# A nanobody interface on a Clostridium DUF4363 family protein

The nanobody (VHH) covered a largely helical surface of a DUF4363 family protein from Clostridium, where hydrophobic side chains lay among asparagines, serines and aspartates. All structures and binding outcomes here were predicted, and none rested on an experimental measurement.

Target sequence: MTLGILYLVLIFIFFYYGKKNYLQKAKRINKNLEEFNLDILKTYNSLNLNNQSRLLNGLTDIESYYFNSIMDNSFPYSQNINKVQTYMFHLEEIMKKLKILKRKQIKEDSLNNKLSY

Starting nanobody sequence: QVQLQESGGGLVQAGGSLRLSCAASGSTSGIKIMGWYRQAPGKEREFVAAINTEGITDYADSVKGRFTISRDNAKNTVYLQMNSLKPEDTAVYYCAVARFGYFPREYWGQGTQVTVSS

Co-folded model of the target and the binder:
């Protein structure tokens, strides 16, 4: 009888700490995701409207879905770590495209300054 | 799908004014940026002006202070007020929109001719 109760207590403890560790990992990853989404917005808003238009046209349909959800403050945050990792893959592709356009804009601004003189 | 209807082009004397209009219809709910581009004979298409849903505007240096972009959100219509027109402004003016959603996300009008005589 006592061994049966001890076994059930140990099983409960394993499930409790396993669930706690999983939720803590999901919380940390989601915090990083929130910060990355803010960086995406900051980078986008630093583009002039012409380059913002180029970004919108250059996104895949799934990238456009996620980017629009950032803009509308409706991003589908999740406690499922696999979903969050999938989100990060698409968000990293969006950031790559943003960085290409930012570099292009910096070159354009530099050329315009030279022509102003 | 987004359809763009441009109007307001024509022939005008230097120093004169024109007002271009572009009405968007169809799948307009995702439109984020509306703007104007122009192409003169023998030149590449160039940016003129754009406005976003928050009312933020951008202008090409060559038109700043002379052209004003505005929009009517209820009509999904963008306007370009062109003042102090110069012969160098002679071009076909194209309305363009950028939207969220499924591809394609960039739409162009057919263009309207603006001719400024000296």
């Amino acid at each position: 009888m006592t061994l049966g109760i001890l076994y059930l207590v140990l099983i409960f403890i394993f499930f409790y700490y396993g669930k706690k560790n999983y939720l803590q990992k999901a919380k940390r990853i989601n915090k990083n995701l929130e910060e990355f989404n803010l960086d995406i917005l900051k980078t986008y808003n630093s583009l002039n409207l012409n380059n913002q238009s180029r970004l919108l046209n250059g996104l895949t349909d799934i990238e456009s879905y996620y980017f629009n959800s950032i803009m509308d403050n409706s991003f589908p945050y999740s406690q499922n770590i696999n979903k969050v990792q999938t989100y990060m893959f698409h968000l990293e592709e969006i950031m790559k495209k943003l960085k290409i356009l930012k570099r292009k804009q910096i070159k354009e601004d530099s050329l315009n300054n030279k022509l102003s003189y | 799908q987004v359809q763009l209807q441009e109007s307001g082009g024509g022939l005008v004397q230097a120093g004169g004014s024109l007002r271009l209009s572009c009405a968007a219809s169809g799948s307009t709910s995702g439109i984020k940026i509306m703007g104007w581009y122009r192409q003169a004979p023998g030149k590449e298409r160039e940016f003129v002006a754009a406005i976003n849903t928050e009312g933020i505007t951008d202008y090409a240096d060559s038109v700043k202070g002379r052209f004003t972009i505005s929009r009517d959100n209820a009509k999904n219509t963008v306007y370009l007020q062109m003042n102090s027109l110069k012969p160098e402004d002679t071009a076909v003016y194209y309305c363009a929109v950028a939207r969220f959603g499924y591809f394609p996300r960039e739409y162009w009008g057919q263009g309207t001719q603006v001719t400024v005589s000296s």

Residues were numbered sequentially along each chain, without an antibody scheme. Initially, the binder's CDR2 loop and nearby framework met target Leu49 and Asn50, while CDR1 reached target Gln52, Ser53, Leu56 and Asp72. CDR3 spread across the target from Ser53 to Met71. Each design was made by editing the best nanobody so far, called the parent.

## CDR3 and its neighbouring loops

Design 1 combined p.Ile33Leu in CDR1 with p.Phe103Arg in CDR3. The isoleucine had rested against target Gln52 and Ser53, and the phenylalanine's backbone had hydrogen-bonded to target Asp61. The pair was predicted to diminish binding sharply, and no reliable complex emerged. Altered branching at position 33 or loss of the ring at 103 may have disturbed the fit, despite the positive charge added near an aspartate.

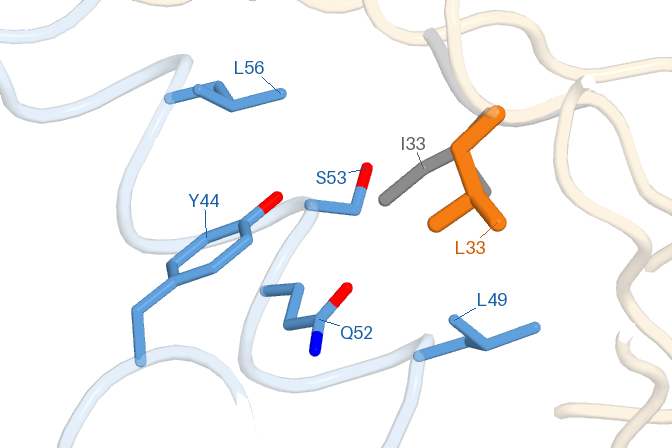
The p.Ile33Leu edit near target Gln52 and Ser53, with the old side chain gray, the new one orange and target residues blue. These views use one predicted model apiece and draw its polar contacts as dashes; the text counts only contacts that most of the models share.

Design 2 introduced p.Arg105Tyr and p.Glu106Tyr into CDR3. The arginine had formed a salt bridge with target Asp61, hydrogen-bonded to the backbone of target Leu56 and Leu59, and lain against those leucines and Ser64. The glutamate had hydrogen-bonded to target Asn57. This design came out far behind in the prediction and could not be placed with confidence. Tyrosine lacks arginine's charge and spread of hydrogen-bond donors, which offered a likely explanation.

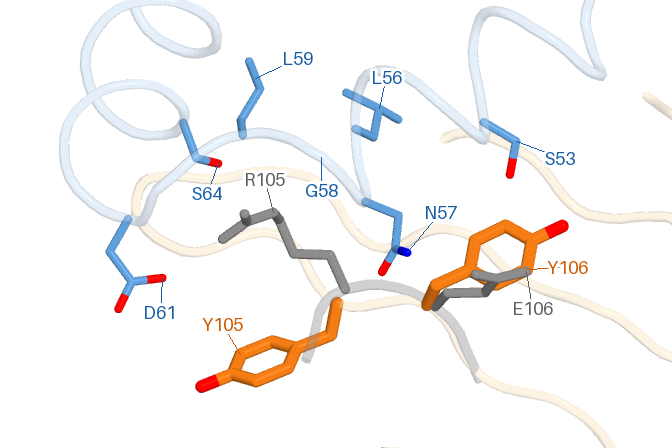
The p.Arg105Tyr and p.Glu106Tyr edits beside target Leu56, Asn57, Leu59 and Asp61.

Design 3 carried only p.Phe100Gln, replacing a CDR3 ring nestled among target Leu56, Phe67, Asn68 and Met71. The edit was predicted to be very harmful. Although the new contacts were unresolved, the loss belonged to this position alone. A polar amide was probably a poor cover for such a hydrophobic patch.

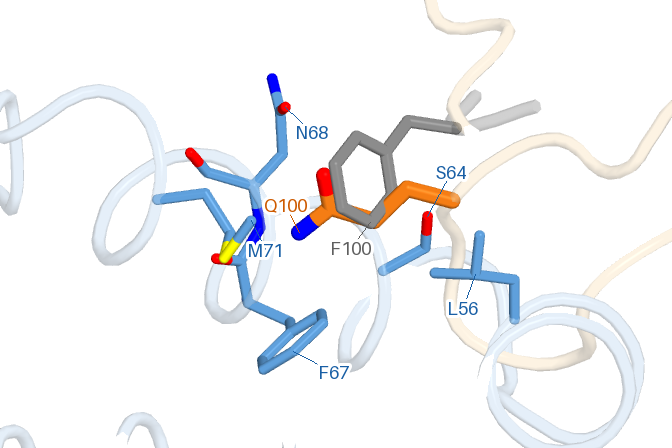
The p.Phe100Gln edit among target Leu56, Phe67, Asn68 and Met71.

Design 4 paired p.Asp58Gly in CDR2 with p.Glu106Thr. The aspartate had touched target Leu49 and hydrogen-bonded to its backbone, while the glutamate had engaged target Asn57. Predicted binding fell steeply, leaving no dependable arrangement to inspect. Glycine has no side chain to accept that hydrogen bond, and threonine may have been too short at position 106.

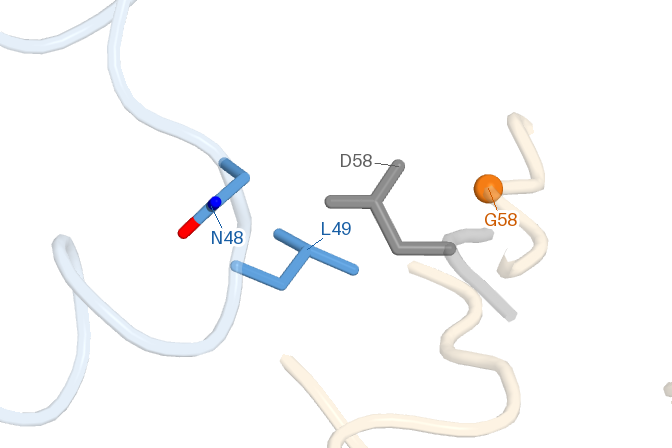
The p.Asp58Gly edit next to target Asn48 and Leu49.

In design 5, p.Asn52Asp changed a CDR2 residue lying against target Leu49, and p.Arg105Ser changed the partner of target Asp61. Together they were predicted to diminish binding greatly, and the binder's placement became uncertain. Serine could not preserve the salt bridge, and a new charge beside a leucine may have added to the cost.

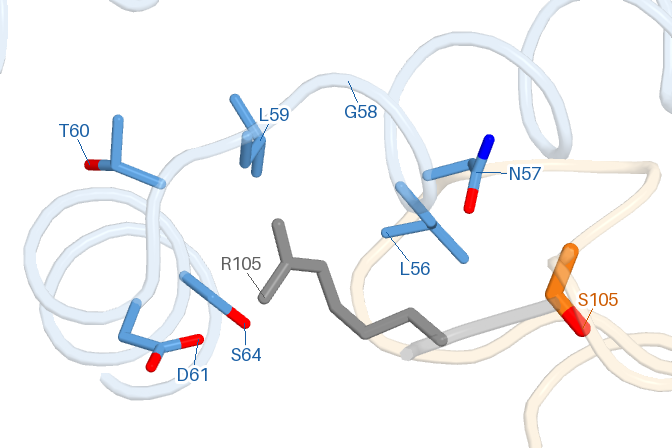
The p.Arg105Ser edit near target Leu56, Leu59, Asp61 and Ser64.

Design 6 applied p.Arg105Tyr and p.Glu106His to the residues that had bonded with target Asp61 and Asn57, respectively. It finished far behind the parent in the prediction, without a credible bound structure. Removal of the arginine, shared with designs 2 and 5, was a plausible cause, although it was never tested alone.

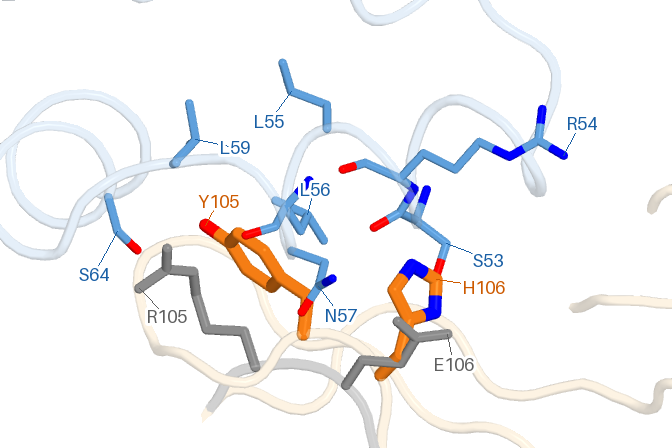
The p.Arg105Tyr and p.Glu106His edits beside target Leu56, Asn57 and Leu59.

Design 7 joined p.Ala50Val, at a CDR2 contact with target Leu49, to p.Phe100Leu, at the patch around target Phe67. The combination was predicted to be severely harmful and gave no trustworthy contacts. Both replacements were hydrophobic, which pointed to shape: valine may have crowded target Leu49, or leucine may have failed to match the flat ring.

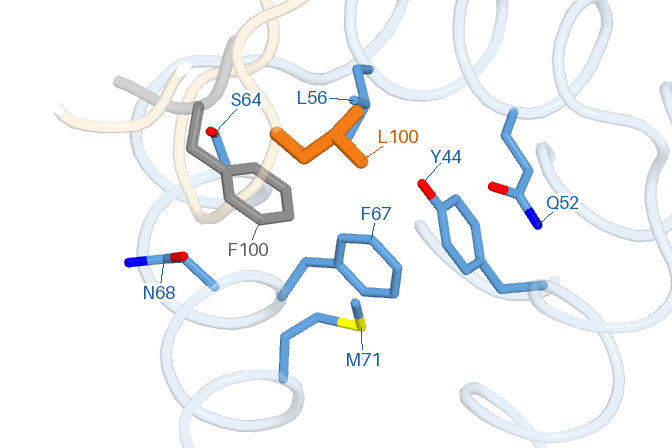
The p.Phe100Leu edit facing target Leu56, Phe67 and Met71.

Design 8 contained p.Ile33Phe and p.Phe100Met. The isoleucine had touched target Gln52 and Ser53, and the phenylalanine had covered the hydrophobic patch. Modelled binding dropped heavily, with no well-defined complex. Flexible methionine may have filled the patch less well, or the larger residue in CDR1 may have lacked room.

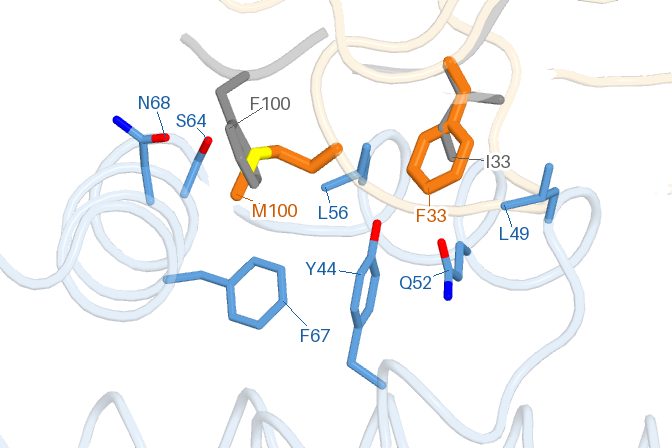
The p.Phe100Met and p.Ile33Phe edits near target Gln52, Leu56 and Phe67.

## The CDR3 tip and the edge of CDR2

Design 9 brought together p.Ile56Tyr and p.Phe103Tyr. The isoleucine had only grazed target Leu49, and the phenylalanine had bonded to target Asp61 through its backbone. This design came out ahead in the prediction and became the parent. Binder Tyr56 still only grazed the leucine, and binder Tyr103 kept the backbone bond, so the contacts did not explain the gain.

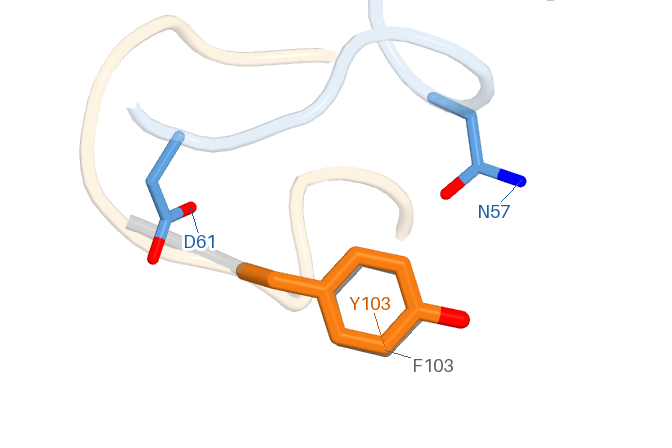
The p.Phe103Tyr edit beside target Asn57 and Asp61.

Design 10 made p.Phe100Tyr at the hydrophobic patch and p.Tyr103Ile at the backbone contact with target Asp61. The edits were predicted to diminish binding markedly, and no convincing orientation was found. The added hydroxyl may have been costly to bury, while β-branched isoleucine may have distorted a loop that had accommodated aromatic residues.

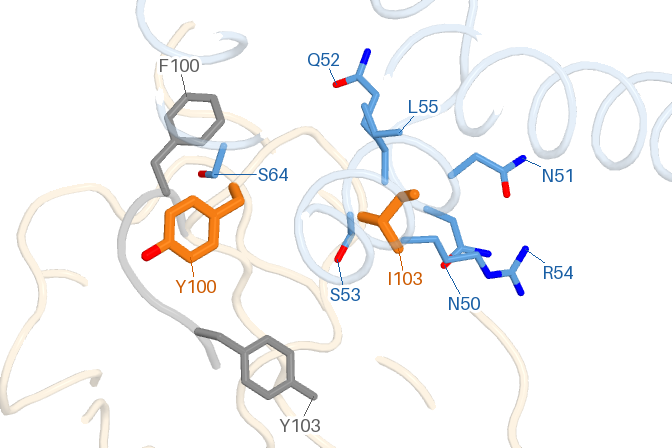
The p.Phe100Tyr and p.Tyr103Ile edits with target Gln52, Ser53 and Ser64.

Design 11 coupled p.Phe100Tyr, again at the ring facing target Phe67 and Met71, with p.Ile51Val, at a CDR2 residue in marginal contact with target Leu49. It trailed the parent by a wide predicted margin, with its interface unresolved. Tyrosine at position 100 became the stronger suspect, although a smaller residue at 51 could have altered the nanobody's own packing.

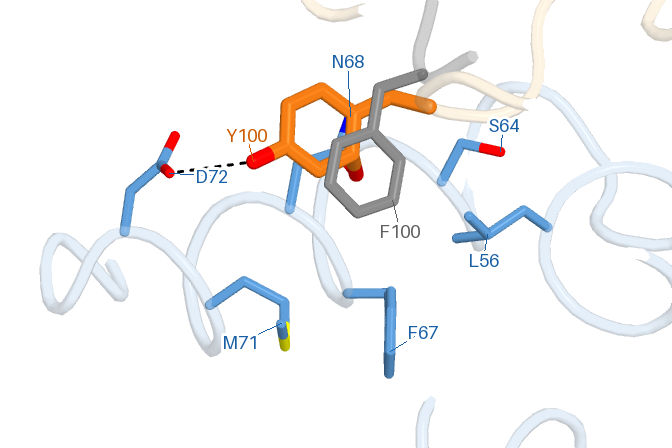
The p.Phe100Tyr edit among target Leu56, Phe67, Asn68 and Met71.

Design 12 altered the CDR3 tip through p.Gly101Leu and p.Tyr102Asn. The glycine had brushed target Asp61 and Ser64, and the tyrosine had leaned on target Asp61. The pair was predicted to be highly harmful. No reliable contacts could be read, but the turn may have depended on glycine's small size or backbone freedom.

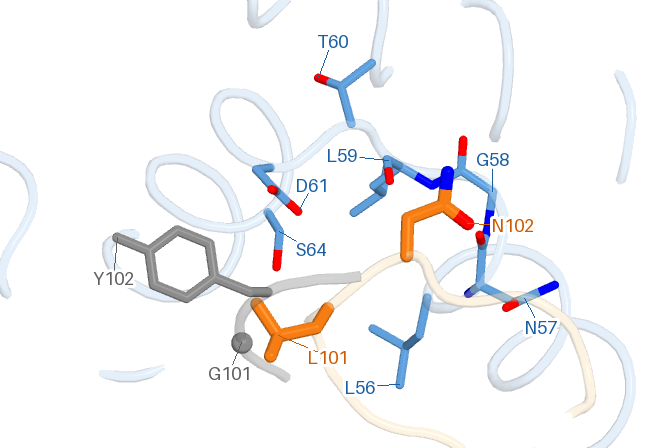
The p.Tyr102Asn and p.Gly101Leu edits near target Asp61 and Ser64.

Design 13 changed the same tyrosine, which had lain against target Asp61, through p.Tyr102Pro alone. The edit was predicted to boost binding and was carried forward. Proline scarcely reached the aspartate, so the aromatic contact appeared dispensable. Its restricted backbone may have steadied the turn, something asparagine would not have offered.

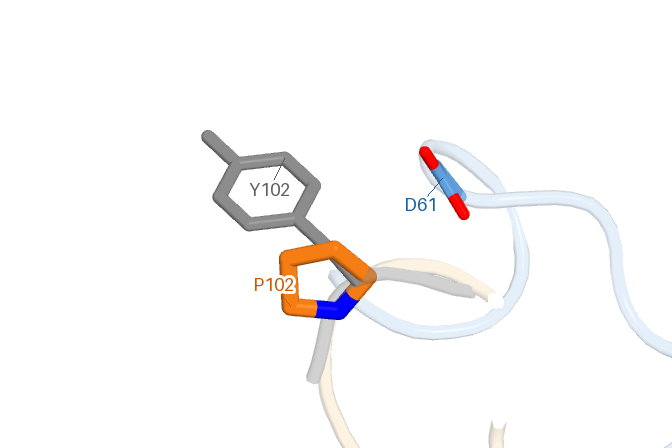
The p.Tyr102Pro edit next to target Asp61.

## The CDR2 face and the flanks of CDR3

Design 14 combined p.Ala50Trp, p.Phe100Tyr, p.Arg105Ser and p.Glu106Thr. On the target, the old residues had met Leu49, the hydrophobic patch, Asp61 and Asn57, respectively. The design came out far behind in the prediction and had no secure placement. Crowding by tryptophan, a buried hydroxyl and lost polar bonds were all possible causes and could not be separated.

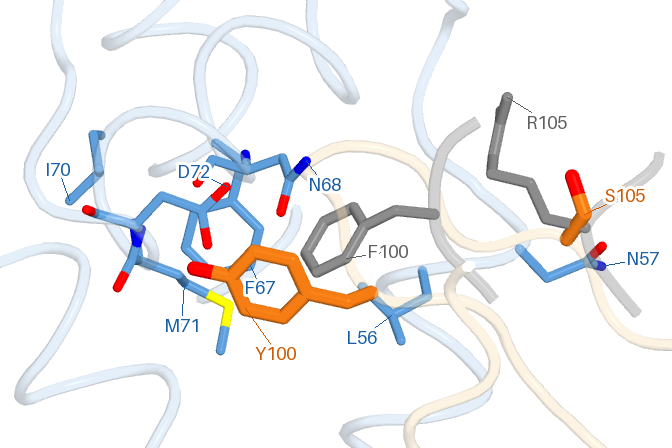
The p.Phe100Tyr and p.Arg105Ser edits with target Leu56, Asn57, Phe67 and Met71.

Design 15 introduced p.Tyr56Glu and p.Arg99Tyr, at residues that had made only glancing contact with target Leu49 and Leu56, respectively. Binding was predicted to diminish greatly, and the complex was poorly defined. Such faint contacts did not account for the loss. Both edits shifted the binder's charge in the negative direction, which may have mattered, as may a change in loop shape.

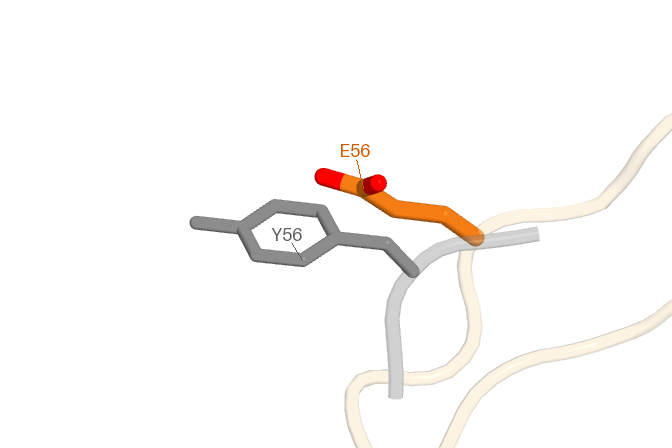
The p.Tyr56Glu edit, with no target residue near enough to be drawn.

Design 16 paired p.Thr57Ile with p.Glu106Met. The threonine had skimmed target Leu49, while the glutamate had lain against target Asn57 and hydrogen-bonded to it. The pair was predicted to be helpful, and both edits entered the parent. Binder Ile57 remained peripheral, but Met106 lay along target Ser53 and Asn57, and the backbones of binder Met106 and Arg105 both bonded to that asparagine. A long, flexible, uncharged side chain plausibly suited this surface, although a contribution from the isoleucine could not be excluded.

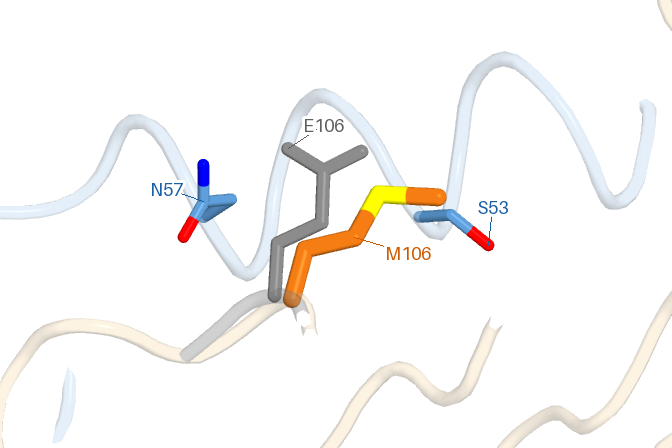
The p.Glu106Met edit beside target Ser53 and Asn57.

Design 17 placed p.Ala98Lys and p.Gly101Pro in CDR3. The alanine had sat against target Ser53, and the glycine had lightly touched target Asp61 and Ser64. The prediction put this design far behind, with no dependable geometry. Lysine may have been too large for alanine's space, or proline may have blocked a conformation open to glycine.

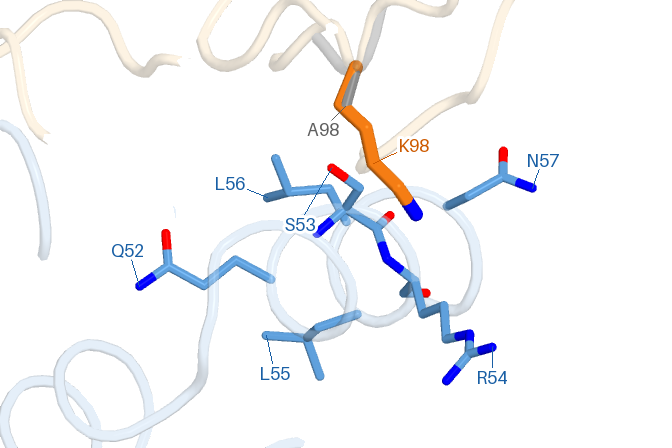
The p.Ala98Lys edit near target Ser53, Leu56 and Asn57.

Design 18 comprised p.Tyr56Ile, p.Asp58Glu, p.Arg99His and p.Pro104Ala. The aspartate had contacted target Asn48 and Leu49, bonding to the latter's backbone. The tyrosine, arginine and proline had only just reached target Leu49, Leu56 and Asn57, respectively. The set was predicted to boost binding and was kept, returning position 56 to its starting residue.

The binder shifted on the target. Its Glu58 retained the aspartate's contacts and also bonded to the backbone of target Asn50. Binder Ala104 settled against target Leu56 and Asn68 and made a backbone-to-backbone hydrogen bond with target Ser64. The backbones of binder Gly101 and Pro102 gained bonds to target Asn68, and binder Tyr103 met target Ser64. In CDR1, Lys32 lost its packing against target Leu56, and Ile33 left target Leu49 and Gln52. The longer acid and the backbone amide freed by removing proline may both have helped, but no edit was isolated.

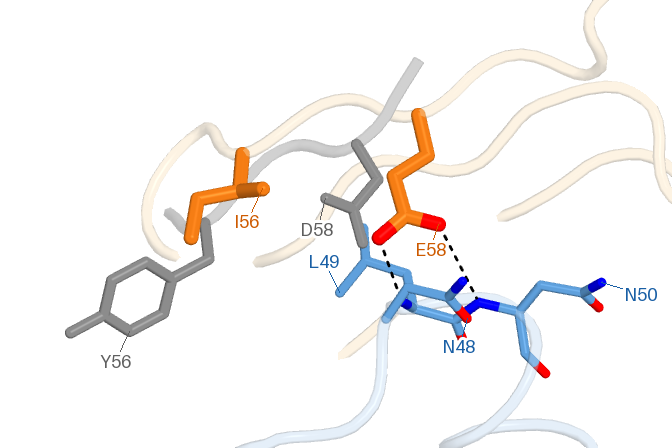
The p.Asp58Glu and p.Tyr56Ile edits beside target Asn48, Leu49 and Asn50.

## The whole interface

Design 18 was the best overall, with a confidently modelled interface and a large predicted advantage over the start. It carried p.Thr57Ile, p.Asp58Glu, p.Arg99His, p.Tyr102Pro, p.Phe103Tyr, p.Pro104Ala and p.Glu106Met.

Final nanobody sequence: QVQLQESGGGLVQAGGSLRLSCAASGSTSGIKIMGWYRQAPGKEREFVAAINTEGIIEYADSVKGRFTISRDNAKNTVYLQMNSLKPEDTAVYYCAVAHFGPYARMYWGQGTQVTVSS

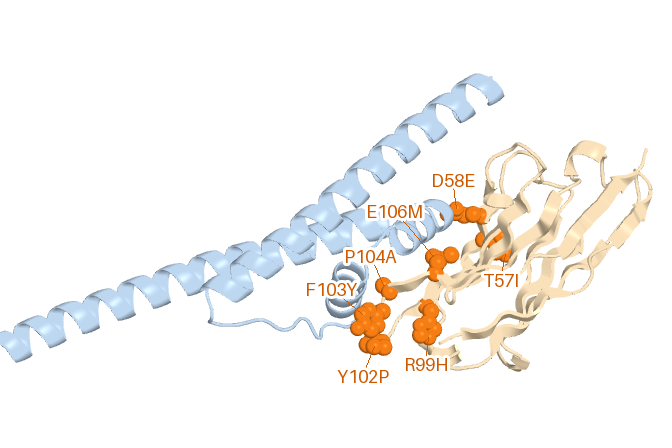
The final complex, with the target pale blue, the binder pale orange and side chains differing from the start shown as orange spheres.

The predictions favored a binder with Phe100 against target Leu56, Phe67 and Met71, and Arg105 paired with target Asp61. Around target Leu49 and Asn50, they favored a small residue at binder position 50, a neutral one at 52 and an acid at 58 reaching the target backbone. The unedited framework also took part: Tyr37 and Phe47 met target Asn50, Trp108 met target Asn57, and the binder's own Asp61 bonded to target Asn112.

In CDR3, the preferred run of Gly101, Pro102, Tyr103 and Ala104 offered backbone hydrogen bonds to target Ser64 and Asn68, while flexible Met106 covered target Ser53, Leu56 and Asn57. The clearest thing to avoid was a polar replacement for binder Phe100. On the weaker evidence of combined edits, the predictions also disfavored other substitutes for that ring, removal of Arg105 or the acid at 58, and added bulk at binder positions 50, 98 and 101.